# Nanobody mutations at the RimM PRC barrel interface

A loop tryptophan near the target's C-terminus was the landmark of this site, with several binder side chains gathered around it. The target was the PRC barrel domain of ribosome maturation factor RimM from Baumannia cicadellinicola subsp. Homalodisca coagulata, and the binder was a 112-residue nanobody. All structures and outcomes here were computed, not measured in a lab.

Target sequence: DGDYYWKDLIGCQVETINSYQLGKVIDLIETGSNDVMVVQANQQHSTKINELLIPFIYGQVIKNVDLATHIIKVDWDPEF

Starting nanobody: EVQLVESGGGLVQAGGSLRLSCVASGITSNLEYMAWYRQPPGNERDWVATIQGGRPNYADSVKGRFTVSRDNAKNTLYLQMNSLEPEDTATYYCWDMRKRIWGQGTLVTVSS

This is the structural model for those sequences.
């Protein structure tokens, strides 16, 4: 339904351009322009589930989407 | 009922500065997952900046010029815009990403 990347994106591992692991895509949110990925961060650092909300914007934020390896590379500041 | 109200827009000359405010009314939000978007006249809404857990991220076109911050005691999100350019002309919206609510917008016009 125009979101052919949604089904392919859920479950992908997300890492920064410096190979820092951010977590796994668990959902997407529509905004009427760009979609926003909901990325479940590593829970071993907290008693709470930590999520990142990352805009799916090619070039600016999303640097590479490799569906064969299920890895998405992003330019995102991950300081928790 | 939660509402977001932007203010601080106006007419400014290129090179100038403005600070936008987004006041959350009606409650409990700690402004944990907030964003600024803008819609230039006749164009799509564009992402400007996000703040999550105190961590800001910016669109390339505004990095180094715009700073997002928040004051949880006042339930207010801020966007400090410096070195404004005519291309920054837009209606600016704040967005609560978890509640999926948008503000009404505040118009910024940058004249050359």

Numbering is sequential along each chain, with no antibody scheme, and residues are the binder's unless assigned to the target. Each candidate was built on the working design, the best so far, and compared with it.

## Q52R

Against the working design, Q52R lost heavily on predicted binding. In CDR2, Q52 had rested on target L52 and L53 and hydrogen-bonded to the latter's backbone. With arginine, the complex could not be modelled reliably, suggesting that a longer, charged side chain suited this spot poorly.

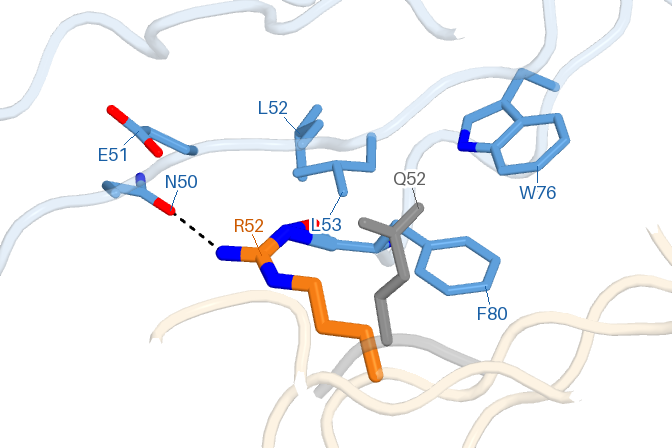
Q52R near target L52, L53 and W76, with the old side chain gray, the new one orange and target residues blue. Here and below, any dashes link polar atoms that lie close in one sampled model; the text counts only contacts that most of the models share.

## T50I+P56I

The predicted effect of T50I+P56I on binding was neutral, and this CDR2 pair was not kept. I50 retained threonine's contact with target W76 and added target P55, while position 56 lost its faint touch on target D77. Elsewhere, Y37 switched its hydrogen bond from target N34 to target T31. The added nonpolar contact came with no net gain.

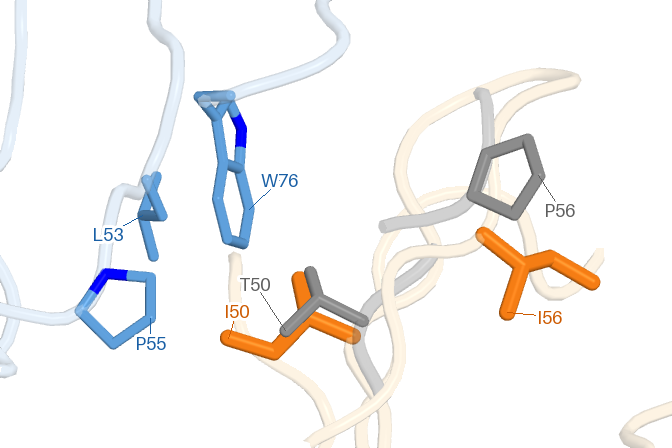
T50I+P56I with target L53, P55 and W76.

## P56D+R98L

With P56D+R98L present, the binder's hold was expected to loosen sharply, and no dependable pose emerged. Leucine removed the salt bridge from CDR3's R98 to target E51, and aspartate put an acid where proline had grazed target D77. Either change could have been responsible.

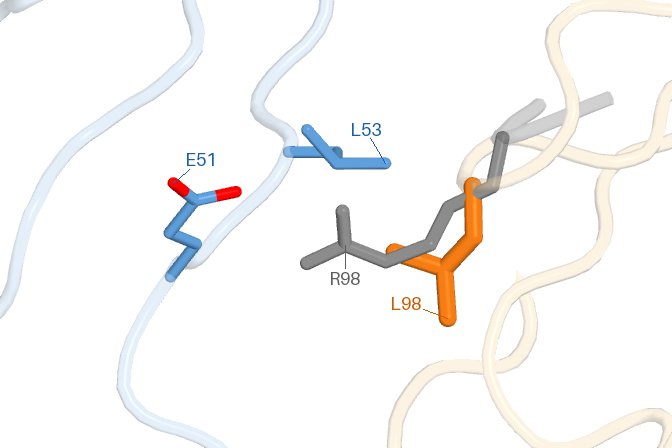
R98L with target E51 and L53.

## R98N+R100F

Between R98N+R100F and the working design, predicted binding strongly favored the working design. Asparagine could not form the salt bridge to target E51, and phenylalanine replaced an arginine lying against target I29. The candidate's placement was uncertain, and the two effects could not be separated.

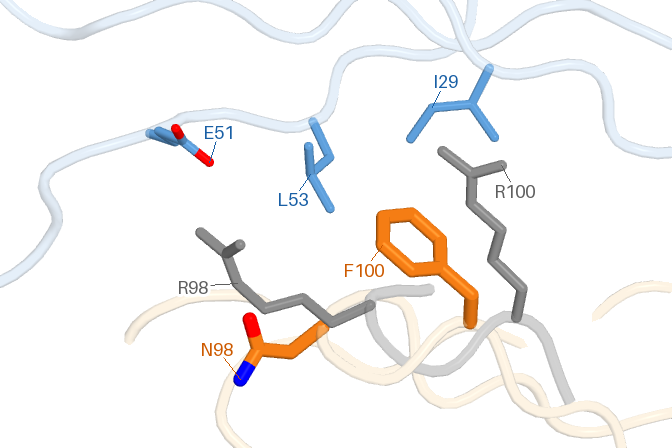
R98N+R100F with target I29, E51 and L53.

## R55P

R55P roughly tied with the working design on predicted binding and was set aside. In CDR2, R55 had stretched along target D77, P78 and E79, with a salt bridge to the aspartate and a hydrogen bond to the proline's backbone. The new proline only leaned on target D77, so those polar bonds may have contributed little overall.

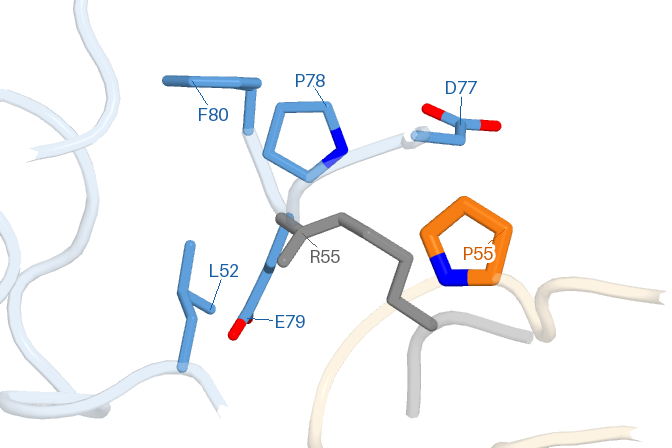
R55P with target D77, P78 and E79.

## T50K

The computed effect of T50K on binding was severely detrimental, leaving no trustworthy pose. T50 had sat against target W76. Since isoleucine had been tolerated here alongside P56I, lysine's charge or length was the likely problem beside that aromatic ring.

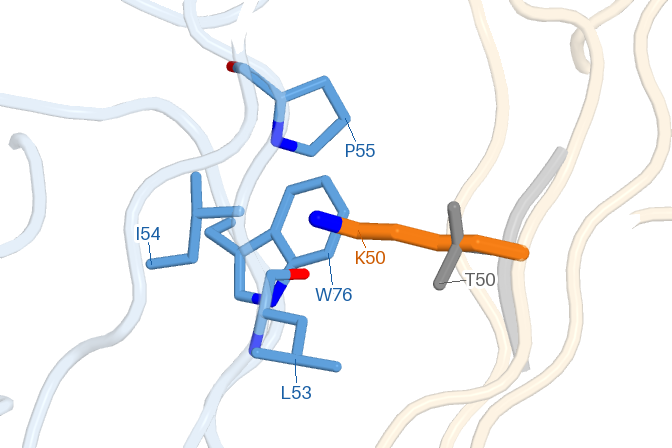
T50K laid onto the earlier design's pose, with target L53, P55 and W76.

## R100E

With R100E, the binder's hold was predicted to tighten, and this became the working design. Both side chains at this CDR3 position touched target I29. W47 gained contact with target Q60, while W95 lost contact with target I29. The contacts did not clearly explain the improvement.

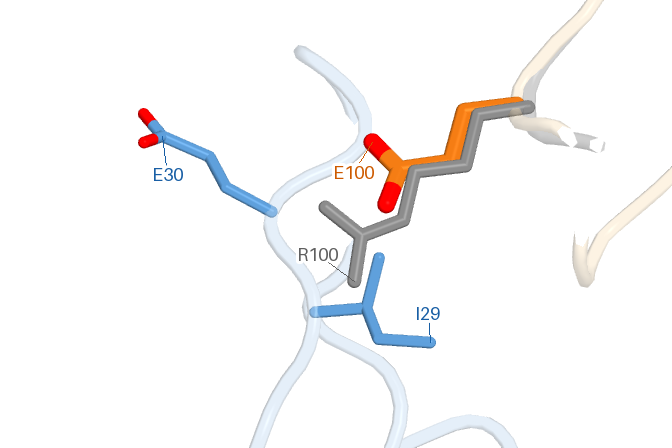
R100E with target I29 and E30.

## R98S

Set against R98S, the working design had the advantage in predicted binding. Arginine had paired with target E51 and lain against target L53, whereas serine lost the salt bridge and only brushed the leucine. This single mutation suggested that position 98 needed reach and a positive charge.

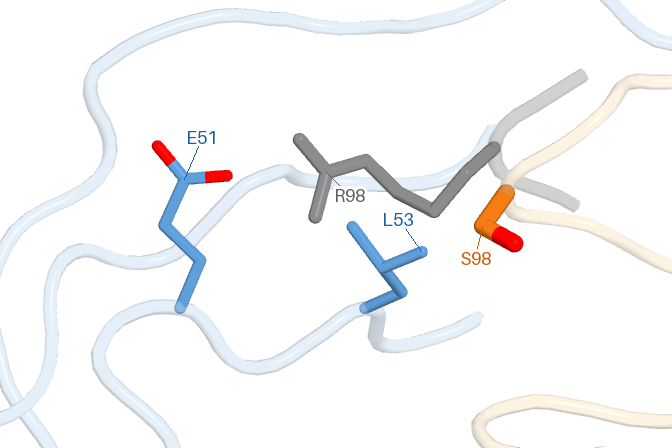
R98S with target E51 and L53.

## N30D+E100K

N30D+E100K came out about level with the working design on modelled binding and was not adopted. Position 30 in CDR1 made no lasting target contact in either form, and K100 met target I29 as glutamate had. The tie argued against a simple need for negative charge at position 100, although N30D could have masked an effect.

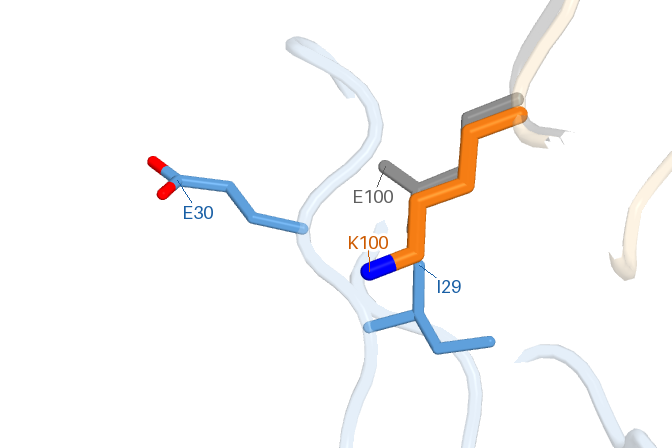
E100K with target I29 and E30.

## G53I+N57S

The predicted effect of G53I+N57S on binding was detrimental. In CDR2, I53 made fuller contact with target I49 than glycine had. S57 stayed against target W76 but lost asparagine's contact with target D77, including a hydrogen bond to its backbone. That loss may have outweighed the new packing, though neither mutation was tested alone.

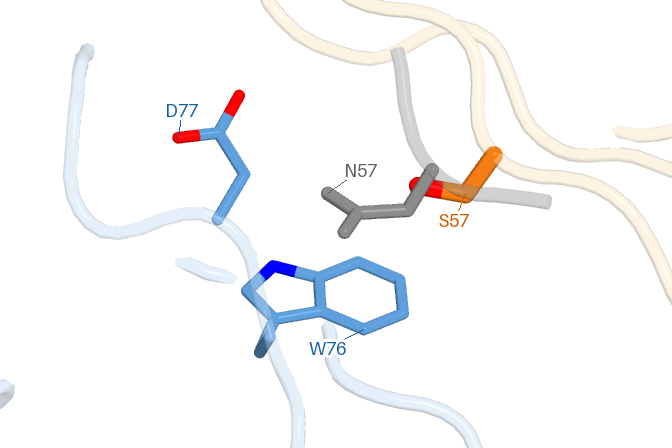
N57S with target W76 and D77.

## Q52N+G53D

With Q52N+G53D, the binder's grip was expected to weaken, and its position on the target was unresolved. The shorter amide may have failed to reach the backbone of target L53. Aspartate also added bulk and charge where glycine had skimmed the nonpolar target I49.

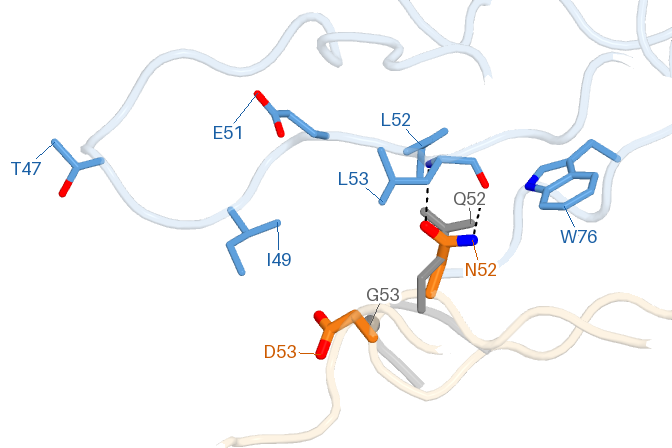
Q52N+G53D with target I49, L52 and L53.

## N57K+E100I

Compared with N57K+E100I, the working design came out ahead on computed binding. K57 touched target W76 but gave up the hydrogen bond to the backbone of target D77, while I100 remained on target I29. T50 and Q52 also slipped off target W76 and L52, respectively, hinting at a wider disturbance of CDR2.

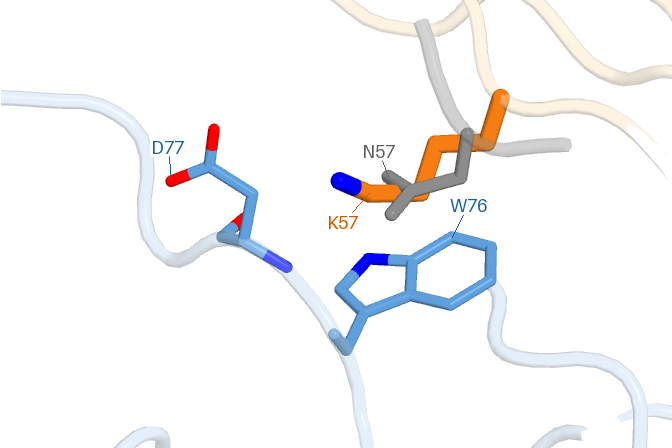
N57K with target W76 and D77.

## Y33W

Against the working design, Y33W lost on predicted binding. In CDR1, Y33 had nestled against target I49, E51 and L53 and hydrogen-bonded to the glutamate's backbone. Tryptophan kept the nonpolar neighbors but lost target E51, so a larger ring apparently could not replace tyrosine's hydroxyl.

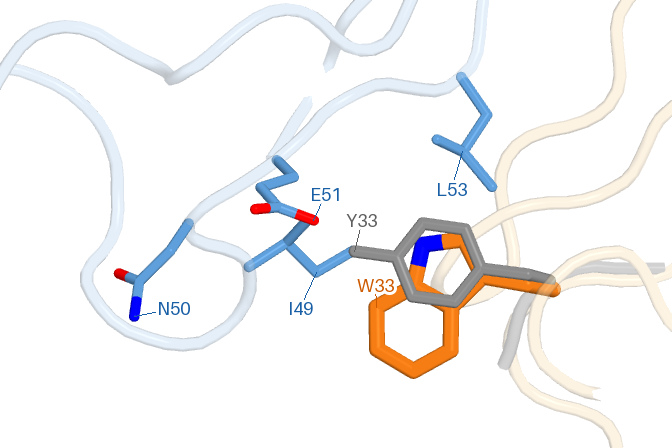
Y33W with target I49, E51 and L53.

## N57S+E100L

The modelled effect of N57S+E100L on binding was strongly unfavorable, with no reliable pose to inspect. Serine shortened the side chain that had bonded to the backbone of target D77, and leucine replaced the glutamate beside target I29. Another loss on replacing N57 suggested that its amide mattered, although a second mutation had always been present.

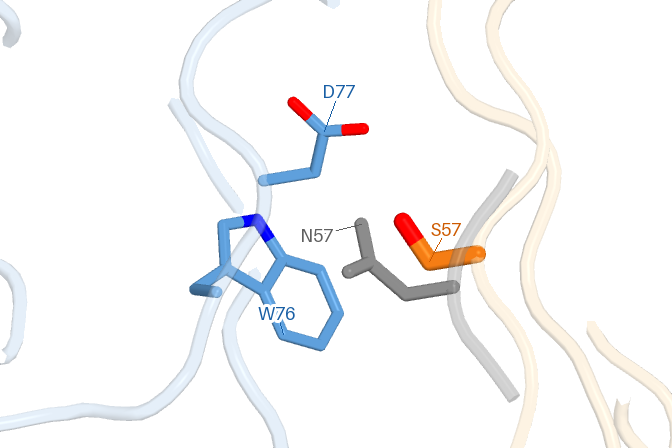
N57S with target W76 and D77.

## E32R

With E32R, the binder's hold was predicted to loosen greatly, and the candidate could not be placed with confidence. E32 in CDR1 had only grazed target I49, which hardly explained so large a loss. Repulsion between arginine and the nearby target K48 was one plausible cause.

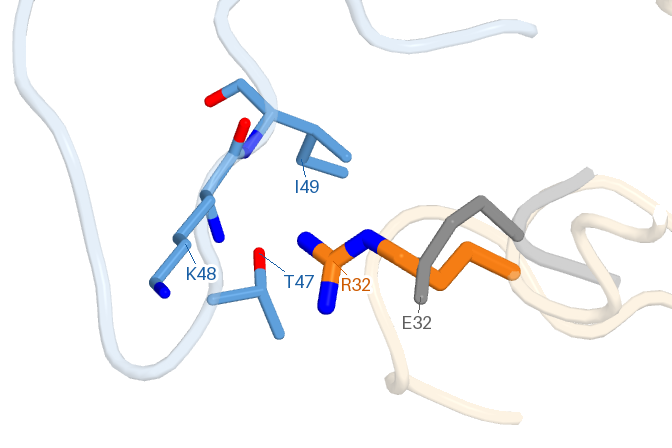
E32R laid onto the earlier design's pose, with target T47, K48 and I49.

## Y33M

Between Y33M and the working design, the predicted binding advantage went to the working design. Methionine still met target I49 and L53 but could not reproduce the hydrogen bond to the backbone of target E51. M97 also lost touch with target V36. As with tryptophan, nonpolar contact alone seemed insufficient.

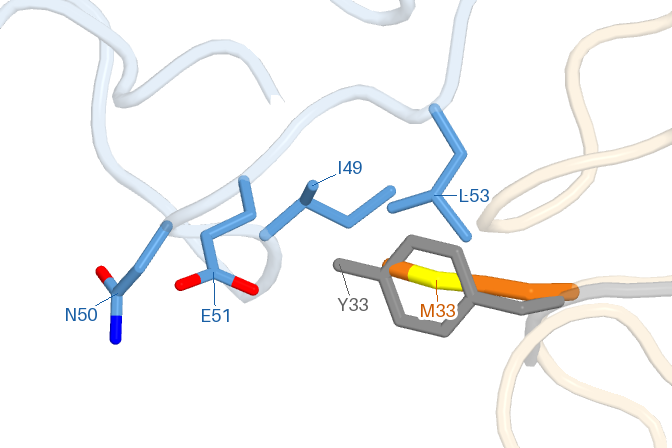
Y33M with target I49, E51 and L53.

## R55K+R98K

R55K+R98K beat the working design on predicted binding, and both mutations were carried forward. K55 kept the salt bridge to target D77 and K98 the one to target E51, while they shed contacts with target P78 and L53, respectively. W95 regained target I29, and W47 left target Q60. Preserved charge could explain why the swaps were tolerated, but the source of the gain was unclear.

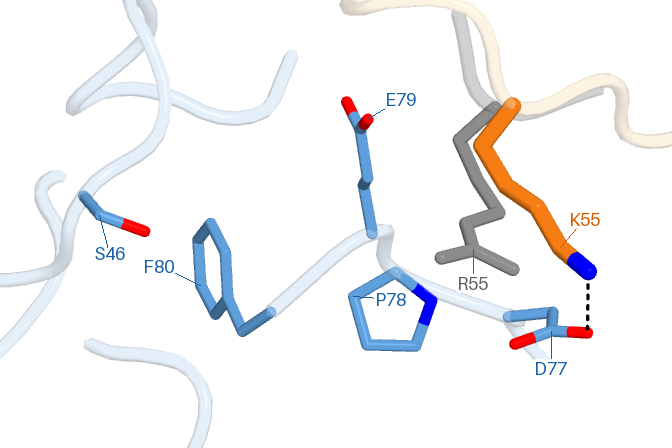
R55K with target D77, P78 and E79.

## K55N+P56R

The predicted effect of K55N+P56R on binding was favorable, and the pair joined the working design. N55 traded lysine's salt bridge for hydrogen bonds to target W76 and the backbone of target D77 and E79, settling against target L52 and F80. R56 only brushed target D77. The contacts pointed to a compact amide fitting this loop, but no candidate isolated its contribution.

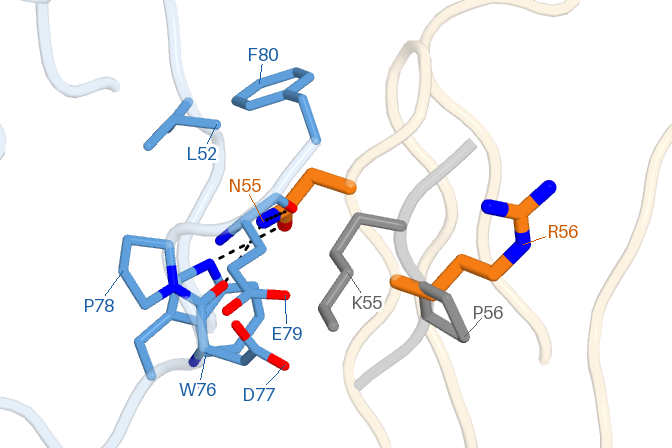
K55N+P56R with target L52, W76, D77, E79 and F80.

## R55N+P56R+R98K+R100E

The best design overall carried R55N+P56R+R98K+R100E relative to the start and was predicted to bind far better. Its confidently modelled interface also included a salt bridge from E32 to target K48.

Final sequence: EVQLVESGGGLVQAGGSLRLSCVASGITSNLEYMAWYRQPPGNERDWVATIQGGNRNYADSVKGRFTVSRDNAKNTLYLQMNSLEPEDTATYYCWDMKKEIWGQGTLVTVSS

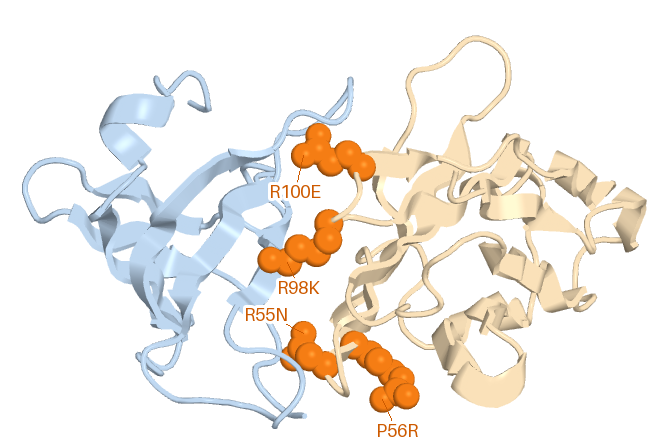
The whole final complex, with the target pale blue, the binder pale orange and side chains that differ from the start as orange spheres.

## What the predictions favored at this site

The predictions favored a nonpolar core: framework W47 against target P55, I57, V61 and W76, W95 against target I29, T31 and V36, and M97 on target L53. Framework Y37 and the backbones of R45 and D60 added hydrogen bonds. None of these positions was mutated, so their importance was inferred from contacts alone.

Around that core, the preferred side chains hydrogen-bonded to the target's backbone: tyrosine at 33, glutamine at 52 and, on evidence from paired mutations, asparagine at 55 and 57. The favored charges were a long positive side chain at 98 facing target E51 and glutamate at 32 facing target K48. Position 50 accepted threonine or isoleucine, and glutamate outperformed arginine at 100 without establishing a charge rule.

The changes to avoid were long positive side chains at 32, 50 or 52, loss of the charge at 98, and replacements at 33 or 57 that kept some packing but sacrificed the hydrogen bond to the target's backbone.